Nanobody mutations against an archaeal Lrp/AsnC regulator

The target is an Lrp/AsnC family transcriptional regulator from Archaea.

Target sequence, possibly a single domain: MAFEDLTEFETRLFEWIRQSDFEEVPWKAARAAKAFKVSVEEVNEALAALTSKIPHNIYVHYEDGAIRISAER

Starting nanobody, numbered sequentially along the chain: QWQLVESGGGLVQAGGSLRLSCTASGFTFSNAGMGWYRQTAGNEREWVAFISTGDIADYADSVEGRFTISRDNAKNTVYLQMNSLKPEDTAVYYCAAKEIDYSTDESYDYWGQGTPVTVSS

Modelled complex:
Amino acid sequence: MAFEDLTEFETRLFEWIRQSDFEEVPWKAARAAKAFKVSVEEVNEALAALTSKIPHNIYVHYEDGAIRISAER
Amino acid sequence: QWQLVESGGGLVQAGGSLRLSCTASGFTFSNAGMGWYRQTAGNEREWVAFISTGDIADYADSVEGRFTISRDNAKNTVYLQMNSLKPEDTAVYYCAAKEIDYSTDESYDYWGQGTPVTVSS
Repeated sequence: MAFEDLTEFETRLFEWIRQSDFEEVPWKAARAAKAFKVSVEEVNEALAALTSKIPHNIYVHYEDGAIRISAER
Repeated sequence: QWQLVESGGGLVQAGGSLRLSCTASGFTFSNAGMGWYRQTAGNEREWVAFISTGDIADYADSVEGRFTISRDNAKNTVYLQMNSLKPEDTAVYYCAAKEIDYSTDESYDYWGQGTPVTVSS
């Protein structure tokens, strides 16, 4: 899987995550949905697609009952 | 050498407003995501707001609807408009930047020295 396989929205979400501090700030799909003016379902589908298509460039883990995310290229 | 310089802090009564500014130099501001954080004595630093290079903003729940982050790339400046201030907003406010070098895909984090805000009741 490669970066060329990302949709436009998946690319925008990746770049937004990489510019932010969601490794230290708890992830909430609803905030991303509000920011991008899409549904929570669309955000969750895009995040799942990122973890499938570019698994070595996005890191998702739990800490203190919250999801933390980082992205790098 | 890079700099982030915050200004606009001070003393304000509850219900009042303040506008913080943070002016950047020494790095490519238009390639940086920008954020505001705050810290009170004896507590961990708390994220407040973030704005991407594409002007997509996000806020902590505690400030949503009261604070607005914005940026002006021509002036290398990020702003935090703080309305309906509460005593709980009393903190030192820090500007932060994450610059992406798109030629190397490396990122660099920069922090300001902070500007104190006191909200009295």

All structures here, and every gain, loss or unchanged result, are computational estimates rather than measurements.

1. The binder's I56, in CDR2, rests against the target's W16, A35 and F36. What does I56Q do? Predicted binding is much weaker, and no reliable pose emerges. A polar amide probably suits this hydrophobic patch poorly.

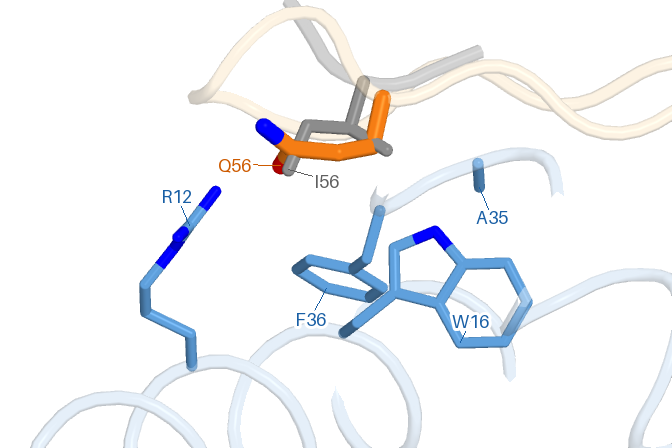
I56Q near target R12, W16, A35 and F36, with the old side chain gray, the new one orange and target residues blue. In every panel, a dashed line is a polar contact in that particular model; only those that persist from model to model count as bonds in the text.

2. G33 in CDR1 grazes target Q19, while D105 in CDR3 forms a salt bridge with target R18 and leans on R73. How does G33D/D105N fare? It comes out far behind in the prediction, without a dependable pose. Crowding at 33 or lost charge at 105 could be responsible, but this round cannot separate them.

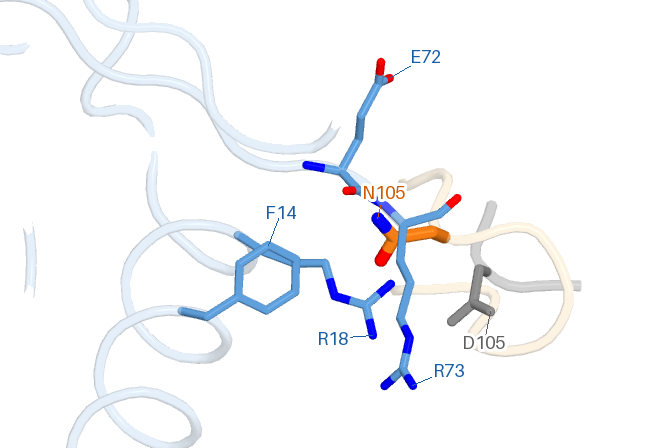
D105N, overlaid on the earlier design's pose, with target F14, R18, E72 and R73.

3. D58 in CDR2 lies against target W16 and R31, forming a salt bridge with the latter. What follows from D58V? The mutation is predicted to boost binding and is carried forward. V58 touches both residues, and binder D61 gains a salt bridge to R31. Valine likely suits the tryptophan ring better, while D61 takes over the charge pairing.

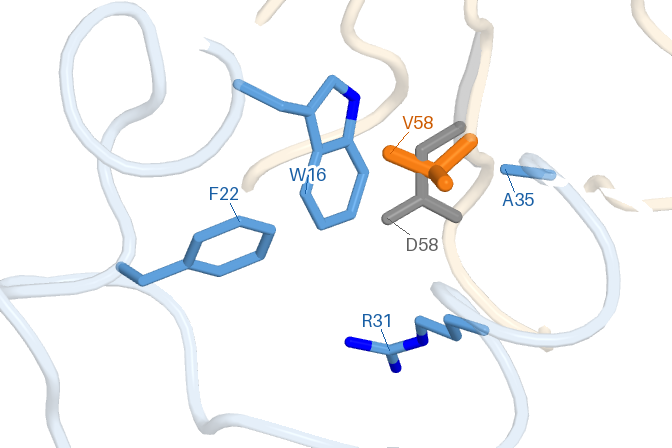
D58V among target W16, F22, R31 and A35.

4. K98 in CDR3 sits against target Q19. What happens with K98H? The variant is predicted to bind far worse than the best design so far. It adopts a different pose, with H98 against target G65, suggesting that the long, flexible lysine helps maintain the original arrangement.

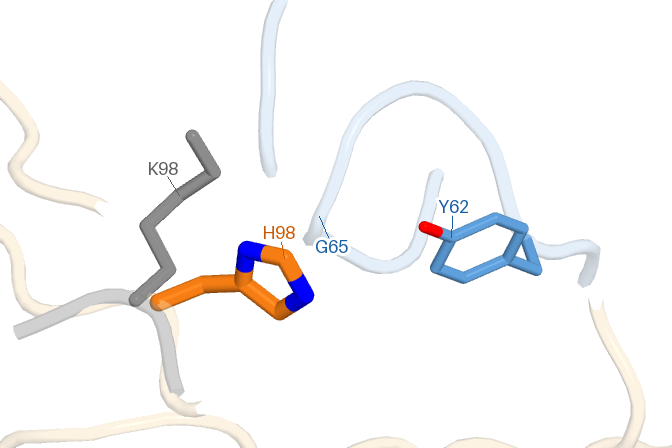
K98H with target Y62 and G65, the old binder overlaid on the new pose.

5. Binder D105 pairs with target R18 and contacts R73. How does D105G compare? Predicted binding is weaker. Glycine only brushes the two arginines, and the missing salt bridge is the likely cost.

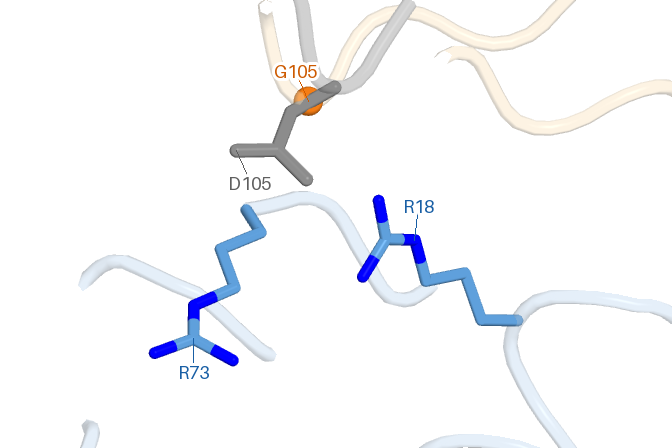
D105G beside target R18 and R73.

6. T53 in CDR2 touches target Q19 and hydrogen-bonds to it, including through backbone, while Y102 in CDR3 skims target E15, R18 and Q19. What comes of T53Y/Y102W? The pair is predicted to diminish binding sharply, and the binder cannot be placed with confidence. Either larger side chain might crowd the area around Q19.

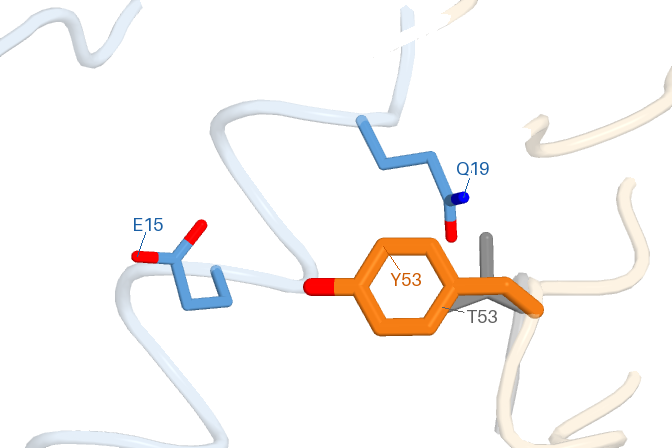
T53Y beside target E15 and Q19.

7. G54 in CDR2 has no consistent contact with the target. What does G54W change? It comes out ahead in the prediction and joins D58V in the best design so far. W54 lies against target R12, E15, W16 and F36, and binder Y102 gains hydrogen bonds to E15 and Q19. The broad ring probably covers surface that glycine leaves unused.

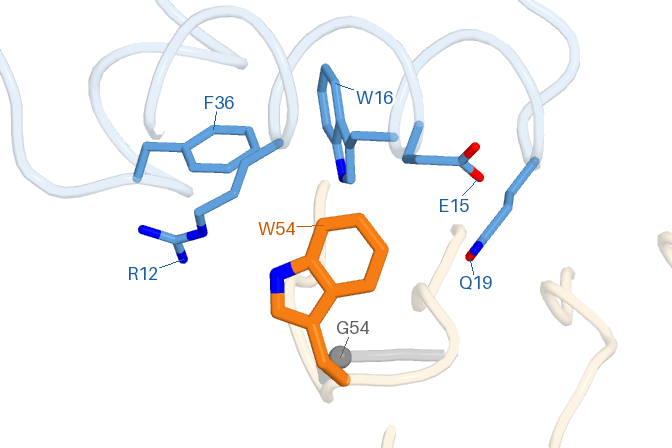
G54W with target R12, E15, W16, Q19 and F36.

8. Binder Y102 now hydrogen-bonds to target E15 and Q19. Where does Y102V leave the design? Predicted binding is far weaker. V102 makes no lasting target contact, presumably because it lacks both tyrosine's reach and its hydroxyl.

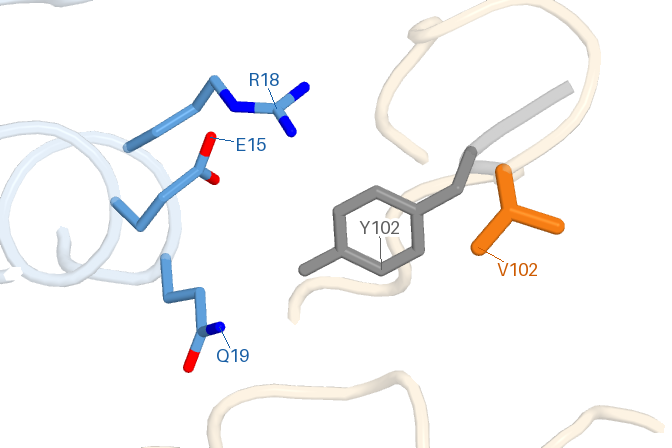
Y102V with target E15, R18 and Q19.

9. Binder D105 still pairs with target R18 and touches R73. What does D105G do with W54 present? In this round it falls far behind in the prediction. Glycine again scarcely reaches either arginine, and a new contact between binder W54 and target Q19 apparently cannot replace the salt bridge.

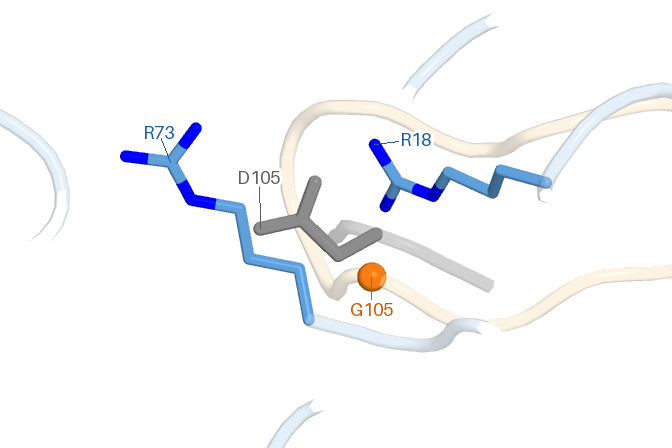
D105G with target R18 and R73.

10. F50 in CDR2 rests on target W16, Q19 and S20, and binder T53 hydrogen-bonds to Q19. How does F50D/T53K perform? It is predicted to bind much worse and yields no trustworthy pose. Burying a charge in place of the phenyl ring may be costly, though the lysine could also disturb the bonds to Q19.

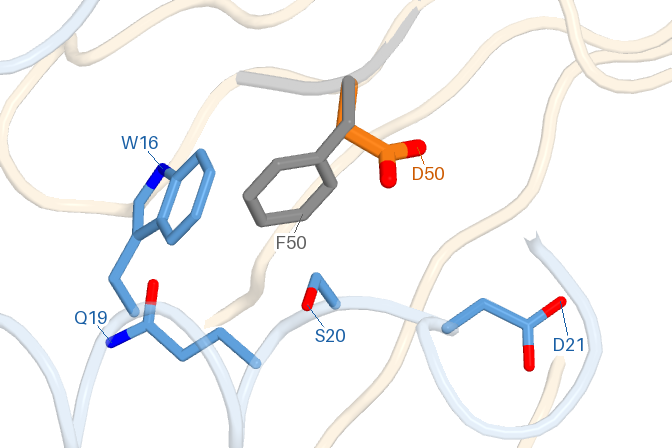
F50D, overlaid on the earlier design's pose, with target W16, Q19, S20 and D21.

11. What if D105Y puts an aromatic ring where the binder's aspartate meets target R18 and R73? The mutation is predicted to diminish binding greatly. Y105 still touches R73, but the R18 salt bridge disappears, as does the hydrogen bond from binder Y102 to target Q19. Together with the glycine results, this suggests that position 105 needs a negative charge.

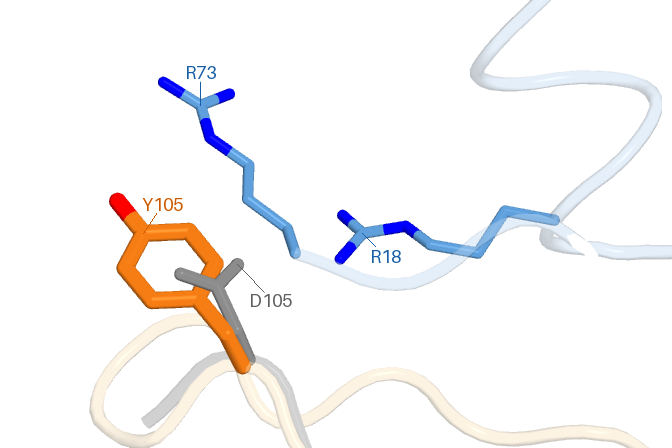
D105Y beside target R18 and R73.

12. S52 in CDR2 lightly touches target W16 and Q19, and its neighbor T53 rests on and hydrogen-bonds to Q19. What is the effect of S52D/T53S? Predicted binding is stronger, and both mutations are kept. D52 forms a salt bridge with target R12 and lies against W16, while S53 preserves the hydrogen bonds. Binder N31 gains a backbone hydrogen bond to Q19, and binder W54 loses contact with W16. The new charge pair is a plausible reason, but neither mutation is tested alone.

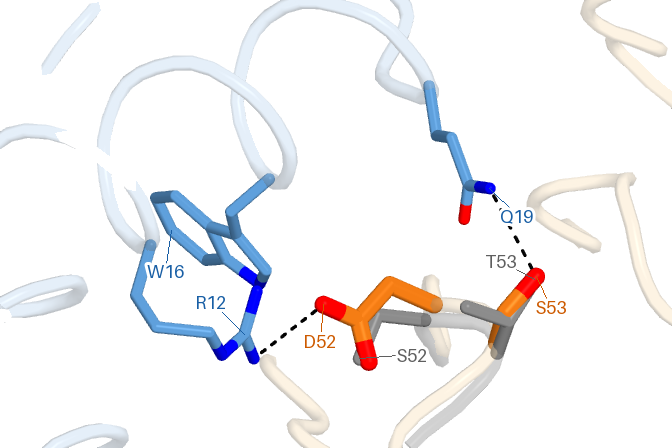
S52D/T53S with target R12, W16 and Q19.

13. N31 in CDR1 has a backbone hydrogen bond with target Q19. Does N31T matter? The variant is predicted to bind worse. T31 keeps that bond, so the contacts do not explain the decline.

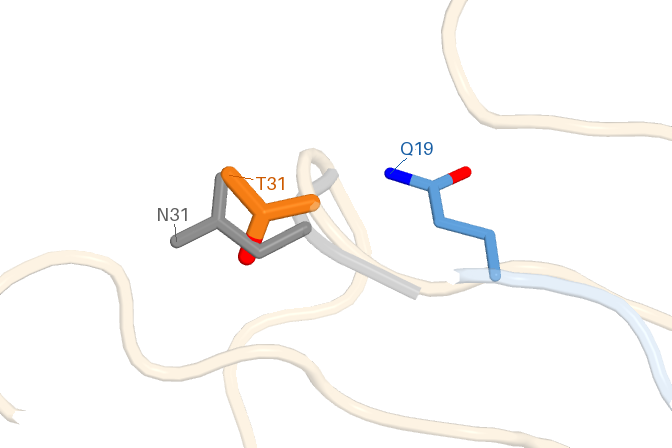
N31T beside target Q19.

14. A32 in CDR1 only just reaches target Q19. How does A32G turn out? It lands far behind in the prediction, with no credible pose. So slight a contact hardly explains this, though glycine may loosen the loop.

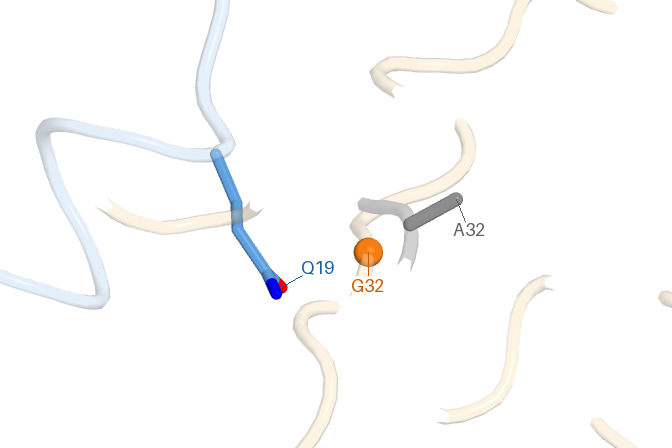
A32G, overlaid on the earlier design's pose, with target Q19.

15. Binder I56 contacts target W16, A35 and F36, and by now has a backbone hydrogen bond with W16. What does I56V bring? Predicted binding is essentially unchanged, and the best design so far keeps isoleucine. V56 makes the same contacts. Set beside I56Q, this suggests that hydrophobic character matters more here than one extra carbon.

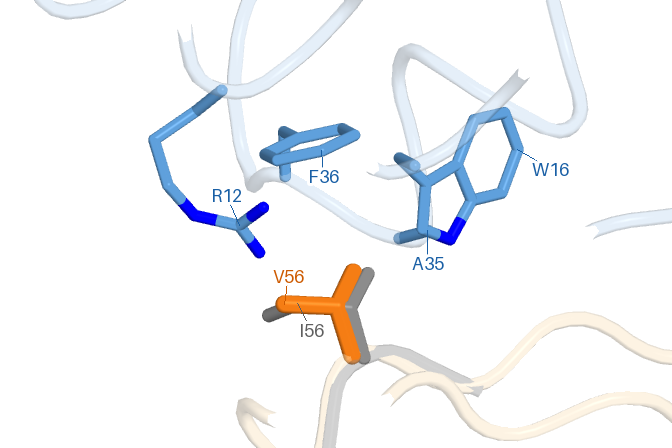
I56V near target R12, W16, A35 and F36.

16. Binder F50 lies against target W16, Q19 and S20, while binder S53 hydrogen-bonds to Q19. What results from F50V/S53H? The pair is predicted to bind far worse. V50 reaches only S20, H53 keeps the hydrogen bonds and presses against Q19, and binder I56 loses its backbone bond with W16. Losing the phenyl ring is a likely cause, although histidine may contribute.

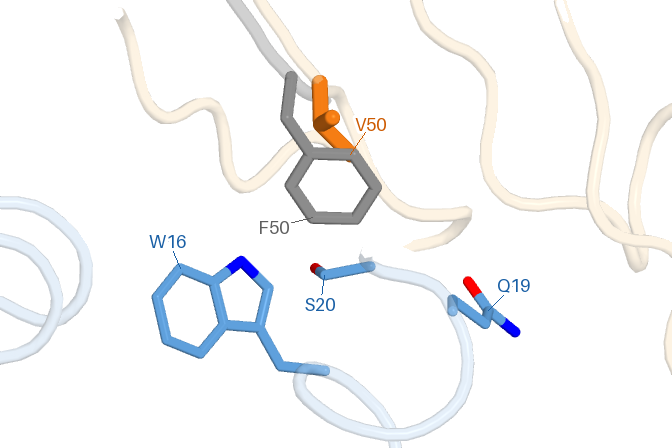
F50V with target W16, Q19 and S20.

17. How does the design respond when F50W enlarges the binder ring that meets target W16, Q19 and S20? It comes out behind in the prediction. W50 touches S20 and hydrogen-bonds to the backbone of Q19, but no longer rests on W16. Binder N31 and I56 lose their backbone bonds with Q19 and W16, respectively. The larger ring seems to shift the surrounding fit.

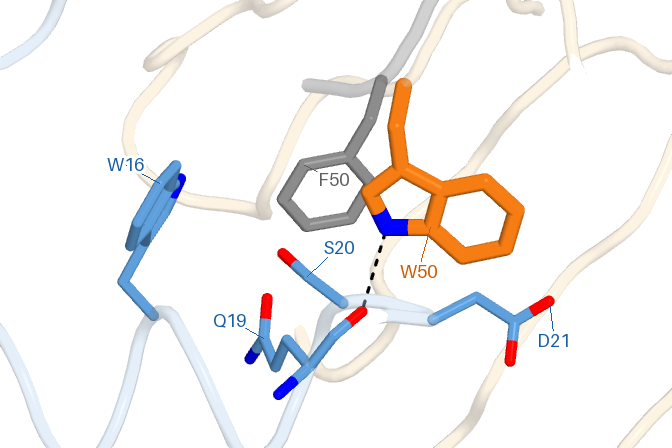
F50W with target W16, Q19, S20 and D21.

The best design overall comes from round 12 and carries S52D/T53S/G54W/D58V. It is predicted to bind far better than the starting nanobody, and its interface is modelled with confidence.

Final sequence: QWQLVESGGGLVQAGGSLRLSCTASGFTFSNAGMGWYRQTAGNEREWVAFIDSWDIAVYADSVEGRFTISRDNAKNTVYLQMNSLKPEDTAVYYCAAKEIDYSTDESYDYWGQGTPVTVSS

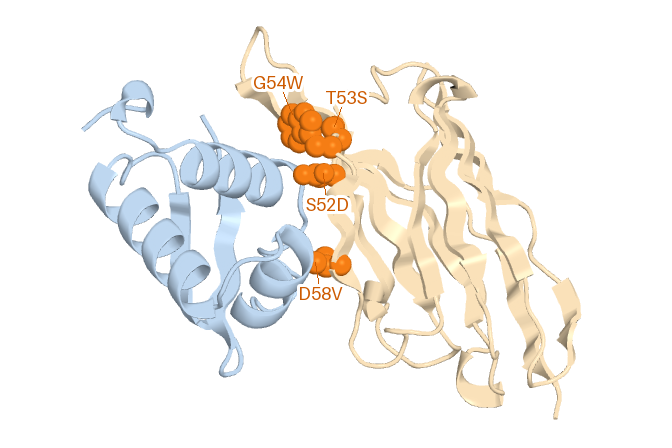
The whole final complex, with the target pale blue, the binder pale orange and side chains that differ from the start as orange spheres.

Against this target, the predictions favor a hydrophobic CDR2 surface around target W16: phenylalanine at binder position 50, isoleucine or valine at 56, and valine at 58. Beside it, they favor tryptophan at 54, against target R12 and E15, and the D52/S53 pair, which bonds to R12 and Q19. Target Q19 is a hub, hydrogen-bonded by binder N31, G33, S53 and Y102 and touched by K98.

The target's basic residues are best met by acidic ones in these models, most clearly R18 by binder D105. Framework D61 pairs with target K28 and R31, and framework E64 with K34. Those two positions go untested, as do binder Y37, W47 and I100, which also make contacts.

The predictions argue against glutamine at binder position 56, tryptophan at 50, loss of the charge at 105 and a short side chain at 102. They also counsel keeping N31, A32 and K98, however modest their contacts look. Large residues at 53 appear only in losing pairs, so they are suspect but not individually implicated.